The target is a HigA family addiction module antidote protein from Phyllobacterium.

Target sequence: MMMKTPANRWTPHWAIHPGEHLRECIEAHGLTTEEFARRIEVPVAIVDAIIAGQHPITLDIATCIDRTLGIMPELWFVLQLRWQRYQESFQASA

Starting minibinder sequence: SMTPEEKEEAIRELIEEIKMKADVIEKLTDRMEYGKLSEKFPKALKRILKNLIESLKETIEALIEVLNQ

A model of the two together, with the target as the first chain:
Amino acid sequence: MMMKTPANRWTPHWAIHPGEHLRECIEAHGLTTEEFARRIEVPVAIVDAIIAGQHPITLDIATCIDRTLGIMPELWFVLQLRWQRYQESFQASA
Amino acid sequence: SMTPEEKEEAIRELIEEIKMKADVIEKLTDRMEYGKLSEKFPKALKRILKNLIESLKETIEALIEVLNQ
Repeated sequence: MMMKTPANRWTPHWAIHPGEHLRECIEAHGLTTEEFARRIEVPVAIVDAIIAGQHPITLDIATCIDRTLGIMPELWFVLQLRWQRYQESFQASA
Repeated sequence: SMTPEEKEEAIRELIEEIKMKADVIEKLTDRMEYGKLSEKFPKALKRILKNLIESLKETIEALIEVLNQ
């Protein structure tokens, strides 16, 4: 009983925060985070926080990502939900 | 242990999540093929796609678990 178990077993075995995926896309597009932040009209500190997993990708930001990189907003929300569930299981064990 | 009402609601929520995740995966693959995203981010998109597919599989496994209760 102590070895595991979220109550509903609906917990990811692993997760990658969506900011890590965003960083990879920005780099593959040939941009620095400063250039990307300028294109989406968001302070670079916010982009850095997103990449670090410390700030959510909001609908407004996801829409700008779609316009700039061509990645639909719904993708980020699926990834964020998975990351949040993973974090909740991780912190529940603390 | 779930009440019948809790089980029915959990099933409904899981099916809705499965549908939403499948739709996102389909849209991503369409953009990779017709929007040429795979030319810009081939490695990053493969990692994202793997993440999305694993999330879908886990949601299906959760549904199976609820159905077996």

All structures and outcomes here are computed rather than measured, with each effect judged by comparing predicted interfaces.

The first variant, Lys40→Ala/Ile48→Gly, is expected to be a far weaker binder than the starting design, which remains the running best. In the binder's second helix, Ile48 rests against target His21 and Leu75, while Lys40 only grazes target Ala28 and His29. The variant cannot be placed reliably on the target. Glycine removes a hydrophobic side chain and tends to destabilize helices, making it the likelier cause, although the mutations are not separated.

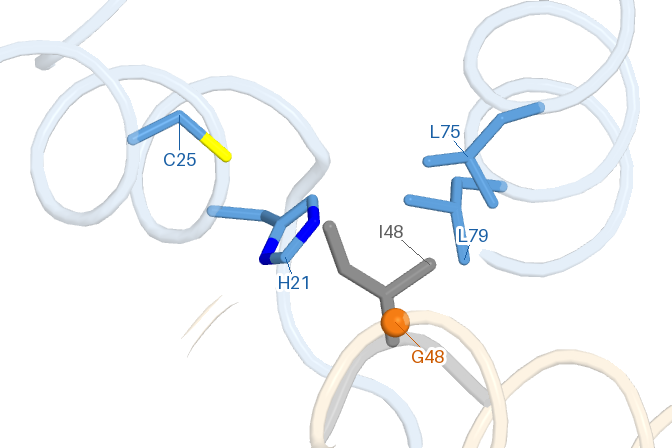
Ile48→Gly beside target His21, Cys25, Leu75 and Leu79, with the old side chain gray, the new one orange and target residues blue. Dashes in these pictures mark polar contacts in a single prediction; some don't hold up in repeat predictions, and the text doesn't count them.

Arg47→Leu/Asn51→Tyr is predicted to be strongly deleterious. Arg47, in the second helix, forms salt bridges with target Glu20 and Glu24, whereas leucine scarcely reaches Glu24. Tyr51 keeps the asparagine's hydrogen bond to target Arg82 and adds one to the backbone of target Ile16, but loses the bond to His21. Its broader packing apparently cannot make up for the lost polar interactions.

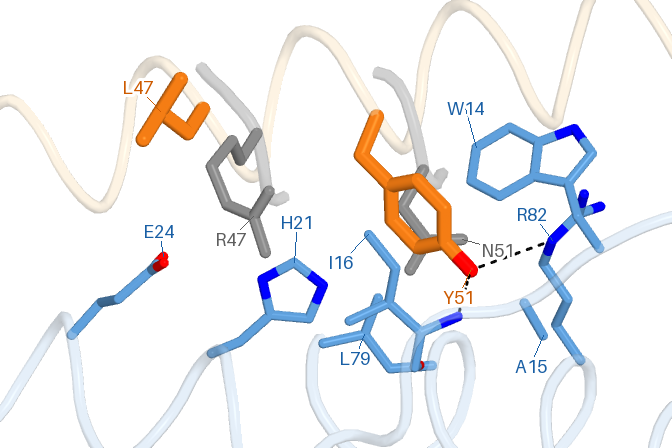
Asn51→Tyr and Arg47→Leu with target Trp14, Ile16, His21, Glu24, Leu79 and Arg82.

Leu28→Ala/Glu54→Gln/Glu65→Ala gives a poorer predicted binder. Leu28, in the first helix, lies against target Leu75, which alanine hardly reaches, and the salt bridge from binder Lys27 to target Glu74 also disappears. Gln54 retains the glutamate's contacts with target Trp14 and Arg82, and position 65 has no lasting contact in either form. Looser packing around position 28 is therefore a plausible explanation.

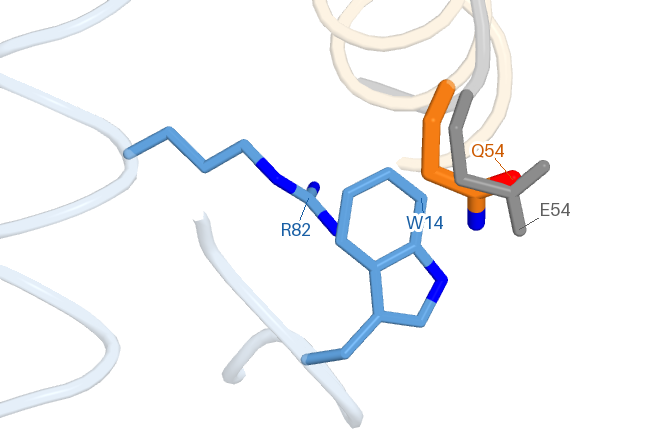
Glu54→Gln with target Trp14 and Arg82.

Phe41→Asp is predicted to be neutral and is not carried forward. Near the start of the second helix, Phe41 covers target Cys25, Ala28, His29 and Leu69, while aspartate merely brushes Ala28. Binder Lys27 and Arg31 gain packing against target Met72 and Gly70, respectively, although Lys27 loses its salt bridge. The ring seems to contribute less than its extensive contacts would suggest.

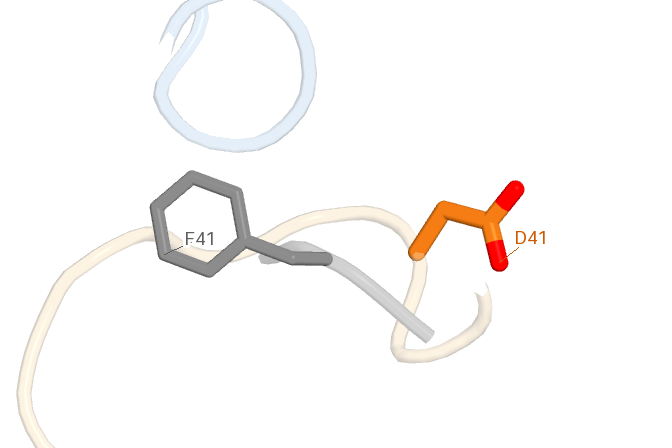
Phe41→Asp, with the old binder laid onto the new pose and no target residue close enough to be drawn.

With Arg47→Val/Ile48→Arg, the design is expected to be a much weaker binder. No dependable binding arrangement emerges, so only the old contacts offer clues. Valine cannot pair with target Glu20 and Glu24, and arginine brings a long, charged side chain to the site where isoleucine meets target His21 and Leu75. Either mismatch could be damaging.

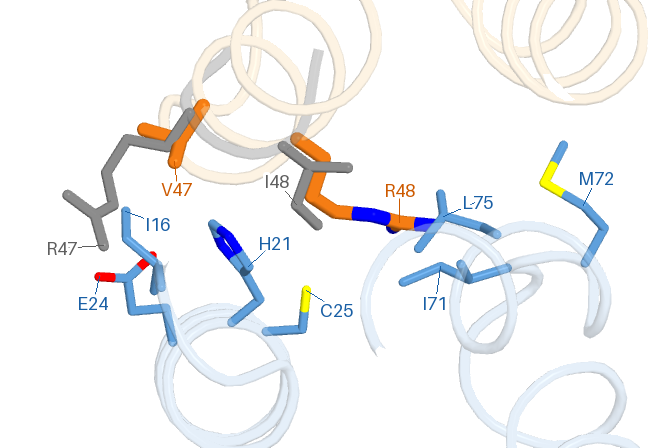
Ile48→Arg and Arg47→Val, laid onto the earlier design's pose, with target residues including His21, Glu24 and Leu75.

Phe41→Val/Arg47→Gln is predicted to be deleterious. Valine still touches target Ala28 and His29, but glutamine gives up the salt bridges to target Glu20 and Glu24 and only skims His21. Because Phe41 can be replaced by aspartate without evident cost, the missing charge at position 47 is the more likely cause.

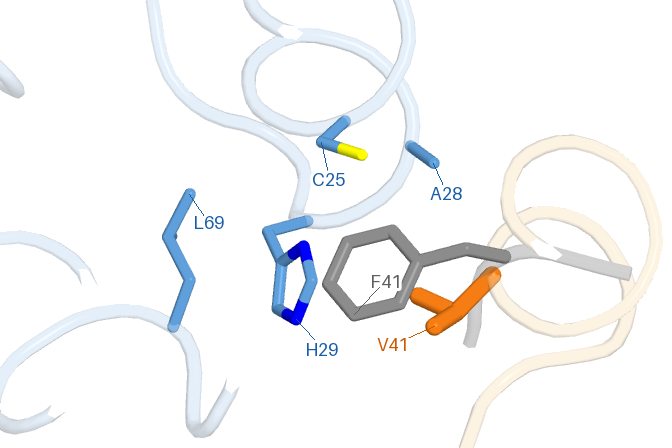
Phe41→Val with target Cys25, Ala28, His29 and Leu69.

The variant Lys40→Gln/Glu54→Lys is a poorer predicted binder than the running best. Position 40 stays at the margin of the interface. Glu54 lies against target Trp14 and Arg82, whereas lysine keeps only the Trp14 contact, and binder Leu28 and Leu52 lose their packing with target Leu75 and Leu79, respectively. A positive charge may be unwelcome so close to the target's arginine.

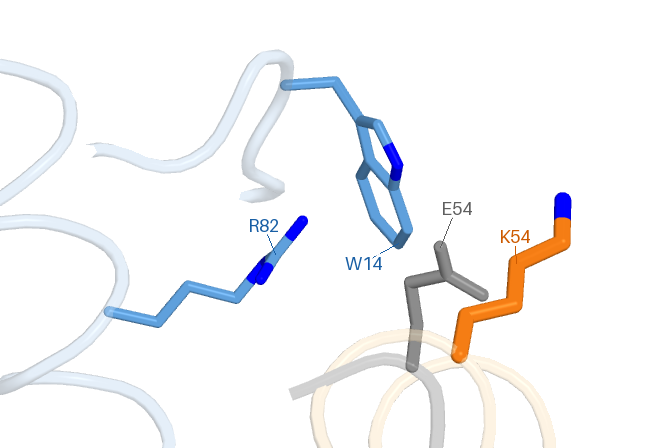
Glu54→Lys with target Trp14 and Arg82.

Arg47→Trp/Glu58→Gln is expected to make a far weaker binder. The variant has no trustworthy placement on the target. In the running best, Glu58 touches target Pro12, hydrogen-bonds to the backbone of His13 and forms a salt bridge with Arg82. Neutralizing it together with Arg47 removes complementary charges at separate points along the second helix, which may leave that helix poorly anchored.

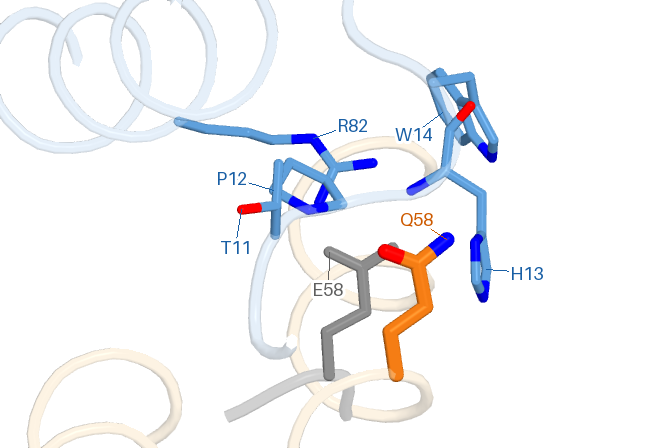
Glu58→Gln with target Thr11, Pro12, His13, Trp14 and Arg82.

For Arg47→Leu/Asn51→Trp/Thr59→Phe, the predicted effect is strongly deleterious. The complex is too uncertain for new contacts to be read. Besides removing the Arg47 salt bridges, the variant puts large rings where Asn51 hydrogen-bonds to target His21 and Arg82 and where Thr59 meets target Trp10. Both crowding and lost polar pairing may contribute.

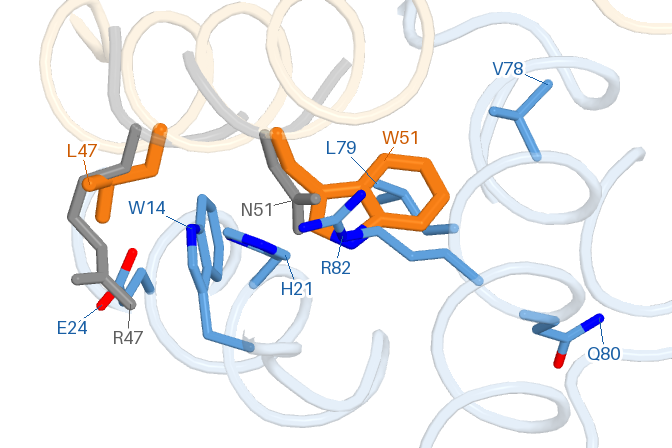
Asn51→Trp and Arg47→Leu, laid onto the earlier design's pose, with target residues including Trp14, His21, Glu24 and Arg82.

Ala44→Leu/Arg47→Tyr yields a much poorer predicted binder. Here too, the binder finds no well-defined position. Ala44 fits against target Glu24 and Cys25, where leucine may be too bulky, and tyrosine cannot supply arginine's charge to target Glu20 and Glu24. Aliphatic, polar and aromatic replacements of Arg47 all accompany losses, though always alongside other mutations.

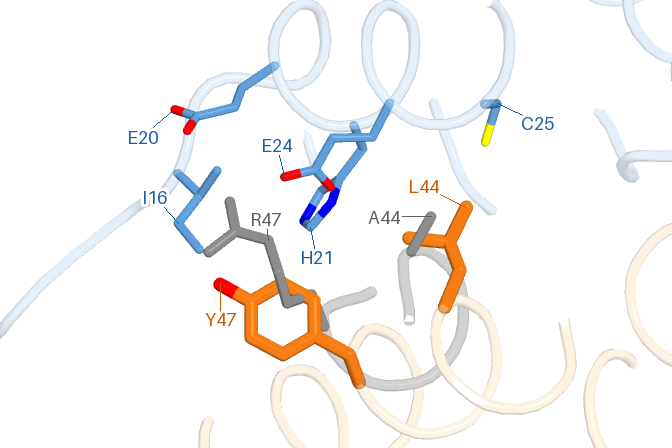
Arg47→Tyr and Ala44→Leu with target Ile16, Glu20, His21, Glu24 and Cys25.

Ser55→Ala is predicted to be beneficial, and this variant becomes the running best. Ser55, in the second helix, contacts target Arg82, while alanine makes only light contact with target Val78 and Arg82. Elsewhere, binder Lys50 gains contact with target Trp14, and binder Val24 loses contact with target Val78. These shifts do not clearly explain the gain. Alanine may help by favoring the helix and sparing the cost of partly burying a hydroxyl group.

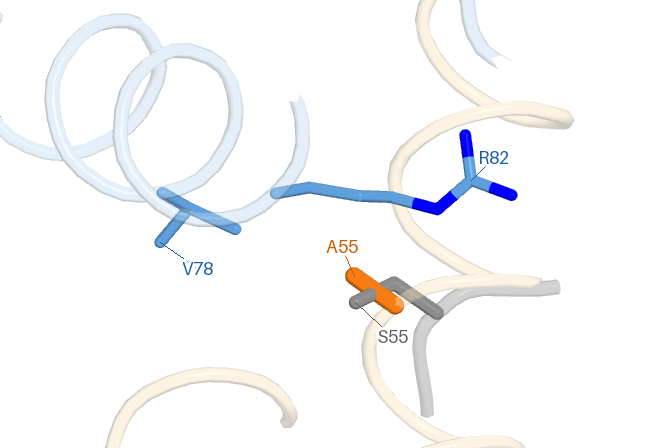
Ser55→Ala with target Val78 and Arg82.

Adding Phe41→Asn/Ile48→Leu to the new running best is expected to give a weaker binder. Asn41 touches target Ala28 and hydrogen-bonds to His29 in place of the ring's wider packing. Leu48 meets target His21 and Leu75 just as isoleucine does, but neighboring binder Leu52 loses contact with target Leu79. Given the tolerance seen at position 41, side-chain shape at position 48 may matter as well as hydrophobicity.

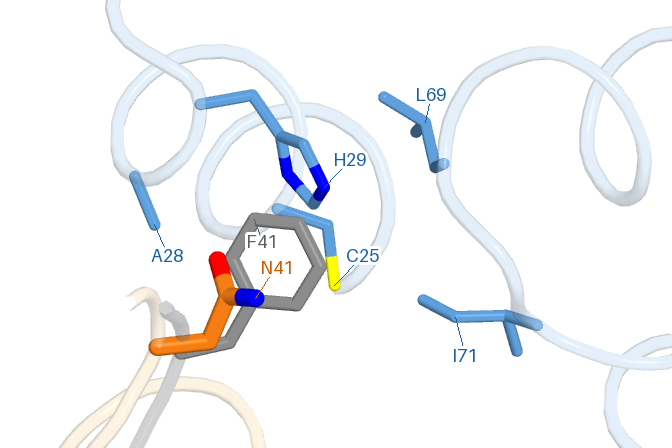
Phe41→Asn with target Cys25, Ala28, His29, Leu69 and Ile71.

Lys21→His/Ala55→Arg is a far poorer predicted binder. In the first helix, His21 preserves the lysine's contact with target Val78 and removes a positive charge near target Arg85, which looks harmless. Arg55, however, presses its own positive charge against target Arg82, where alanine takes up little room. Binder Asn51 also loses contact with target Leu79. Repulsion and crowding at position 55 are the probable causes.

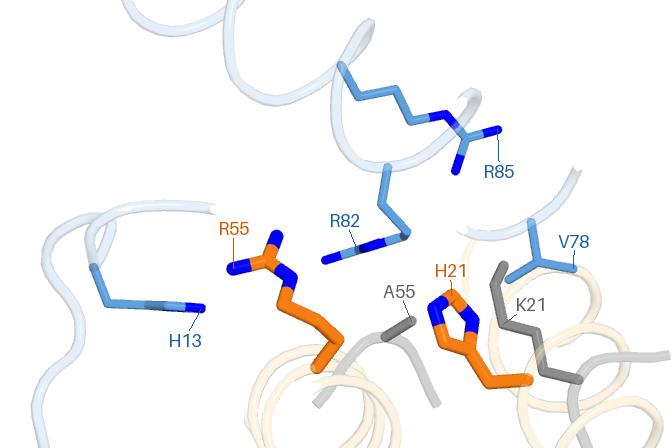
Ala55→Arg and Lys21→His with target His13, Val78, Arg82 and Arg85.

Glu9→Lys is predicted to be neutral, leaving the running best unchanged. Neither side chain makes a persistent contact with the target from this site early in the first helix, which probably explains why even a charge reversal has so little effect.

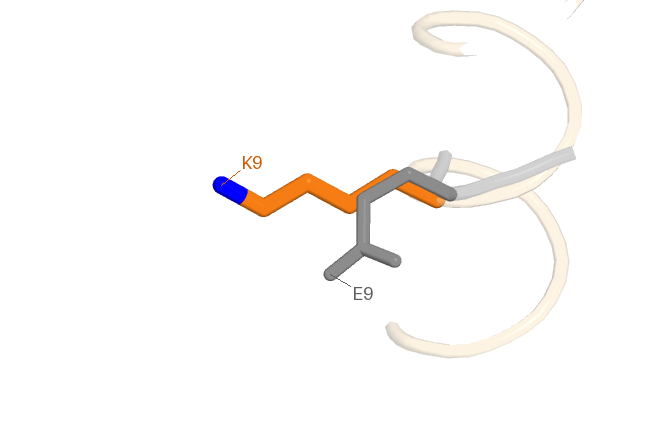
Glu9→Lys, with no target residue close enough to be drawn.

With Lys27→Arg, the design is expected to bind about as well as before, and the mutation is not kept. Arginine preserves the salt bridge to target Glu74 and adds contact with target Met72. Either positive side chain seems to suit this site, with no evident benefit from the extra packing.

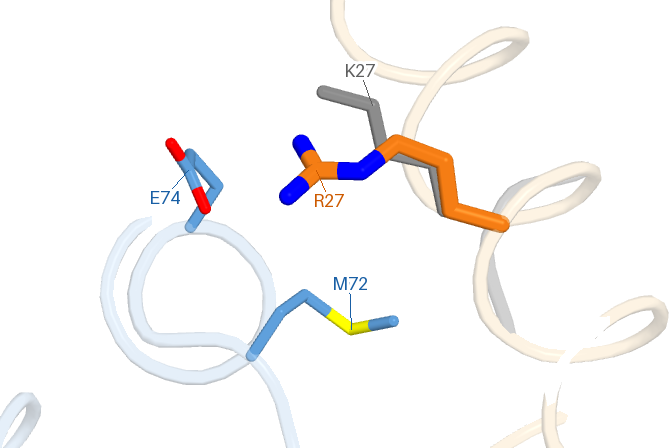
Lys27→Arg with target Met72 and Glu74.

Arg31→Ser/Phe41→Met is predicted to be deleterious. From the end of the first helix, Arg31 forms a salt bridge with target Asp66, hydrogen-bonds to the backbone of Gly70 and lies against Met72. Serine keeps none of these contacts, and binder Lys27 also loses its pairing with target Glu74. Methionine retains most of the phenylalanine's footprint, at target Cys25, Ala28 and His29, so suspicion falls mainly on the shortened side chain at position 31.

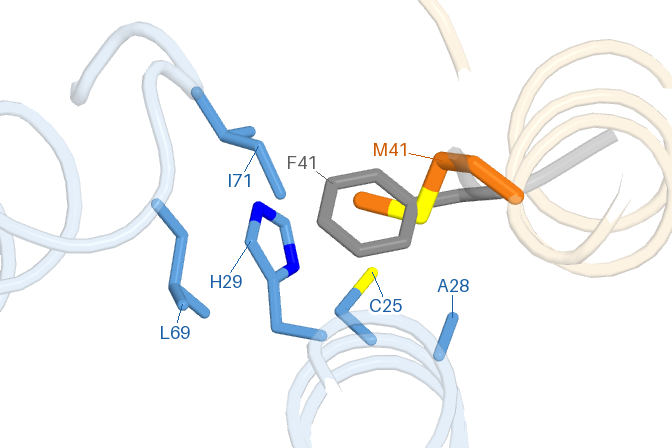
Phe41→Met with target Cys25, Ala28, His29, Leu69 and Ile71.

Met20→Phe/Arg31→Lys/Glu61→Arg gives a better predicted binder, and all three mutations join Ala55 in the running best. Phe20 keeps the methionine's contact with target Val78 and extends to Glu74. Lys31 loses the salt bridge to target Asp66 but, unlike serine, still reaches the Gly70 backbone and Met72. Position 61 touches target Trp10 both before and after. The first helix also engages the target's amino-terminal segment, with binder Glu9 pairing with target Lys4, and binder Glu13 and Leu14 meeting target Ala7 and Asn8. The wider interface may explain the gain, but no single mutation can be credited.

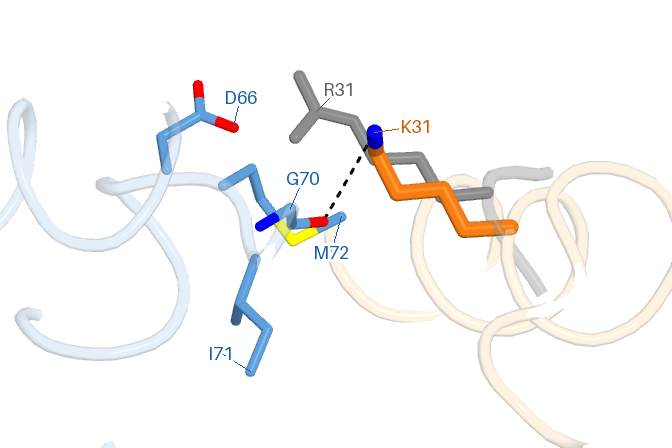
Arg31→Lys with target Asp66, Gly70, Ile71 and Met72.

The variant Phe41→Met/Asn51→Glu is expected to be a stronger binder and becomes the running best. In the preceding design, Asn51 hydrogen-bonds to target His21, Arg82 and the backbone of Ile16. Glutamate keeps the bonds to His21 and Ile16, forms a salt bridge with Arg82, and adds packing against Ile16 and Arg82 to that with target Trp14 and Leu79. Met41 holds target Cys25, Ala28 and His29 but gives up Ile71, while binder Ser38 and Lys40 gain contacts with target Ala28. The new charge pair is an attractive explanation, although neither mutation is tested alone.

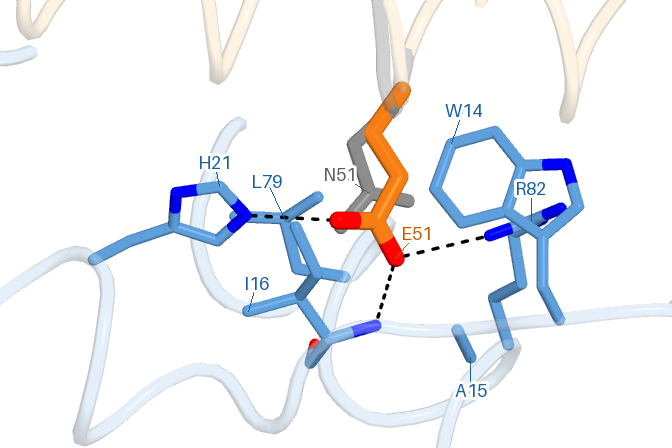
Asn51→Glu with target Trp14, Ala15, Ile16, His21, Leu79 and Arg82.

This variant is the best overall. It carries Met20→Phe/Arg31→Lys/Phe41→Met/Asn51→Glu/Ser55→Ala/Glu61→Arg, has a confidently modelled interface and is predicted to be a far stronger binder than the starting design.

Final sequence: SMTPEEKEEAIRELIEEIKFKADVIEKLTDKMEYGKLSEKMPKALKRILKELIEALKETIRALIEVLNQ

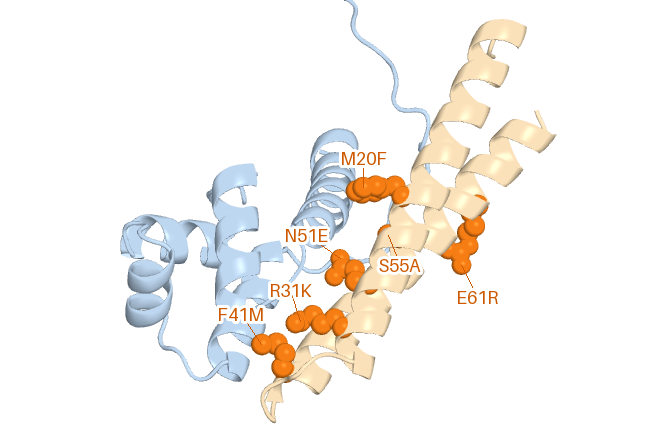
The whole final complex, with the target pale blue, the binder pale orange and the side chains that differ from the start as orange spheres.

Against this target, the predictions favor a hydrophobic center bordered by complementary charges. Binder Val24, Leu28, Ile48 and Leu52 cover the patch formed by target Leu75, Val78 and Leu79, with Phe20 alongside, and isoleucine appears preferable at position 48. On the acidic side, the predictions favor Arg47 facing target Glu20 and Glu24, and accept lysine or arginine at position 27 facing target Glu74. Around target Arg82 and Trp14, they favor glutamates at binder positions 51, 54 and 58, with a small alanine at 55, the only improvement traced to a single mutation. Position 31 seems to need a long hydrogen-bond donor that reaches the backbone of target Gly70, whereas position 41 is comparatively tolerant.

The same predictions argue against removing the charge at binder position 47, placing positive side chains at 54 or 55, shortening 28, 31 or 48, and adding bulk at 44 or aromatic rings at 51. Each of these cautions is inferred from variants with several mutations, so the individual contributions remain uncertain.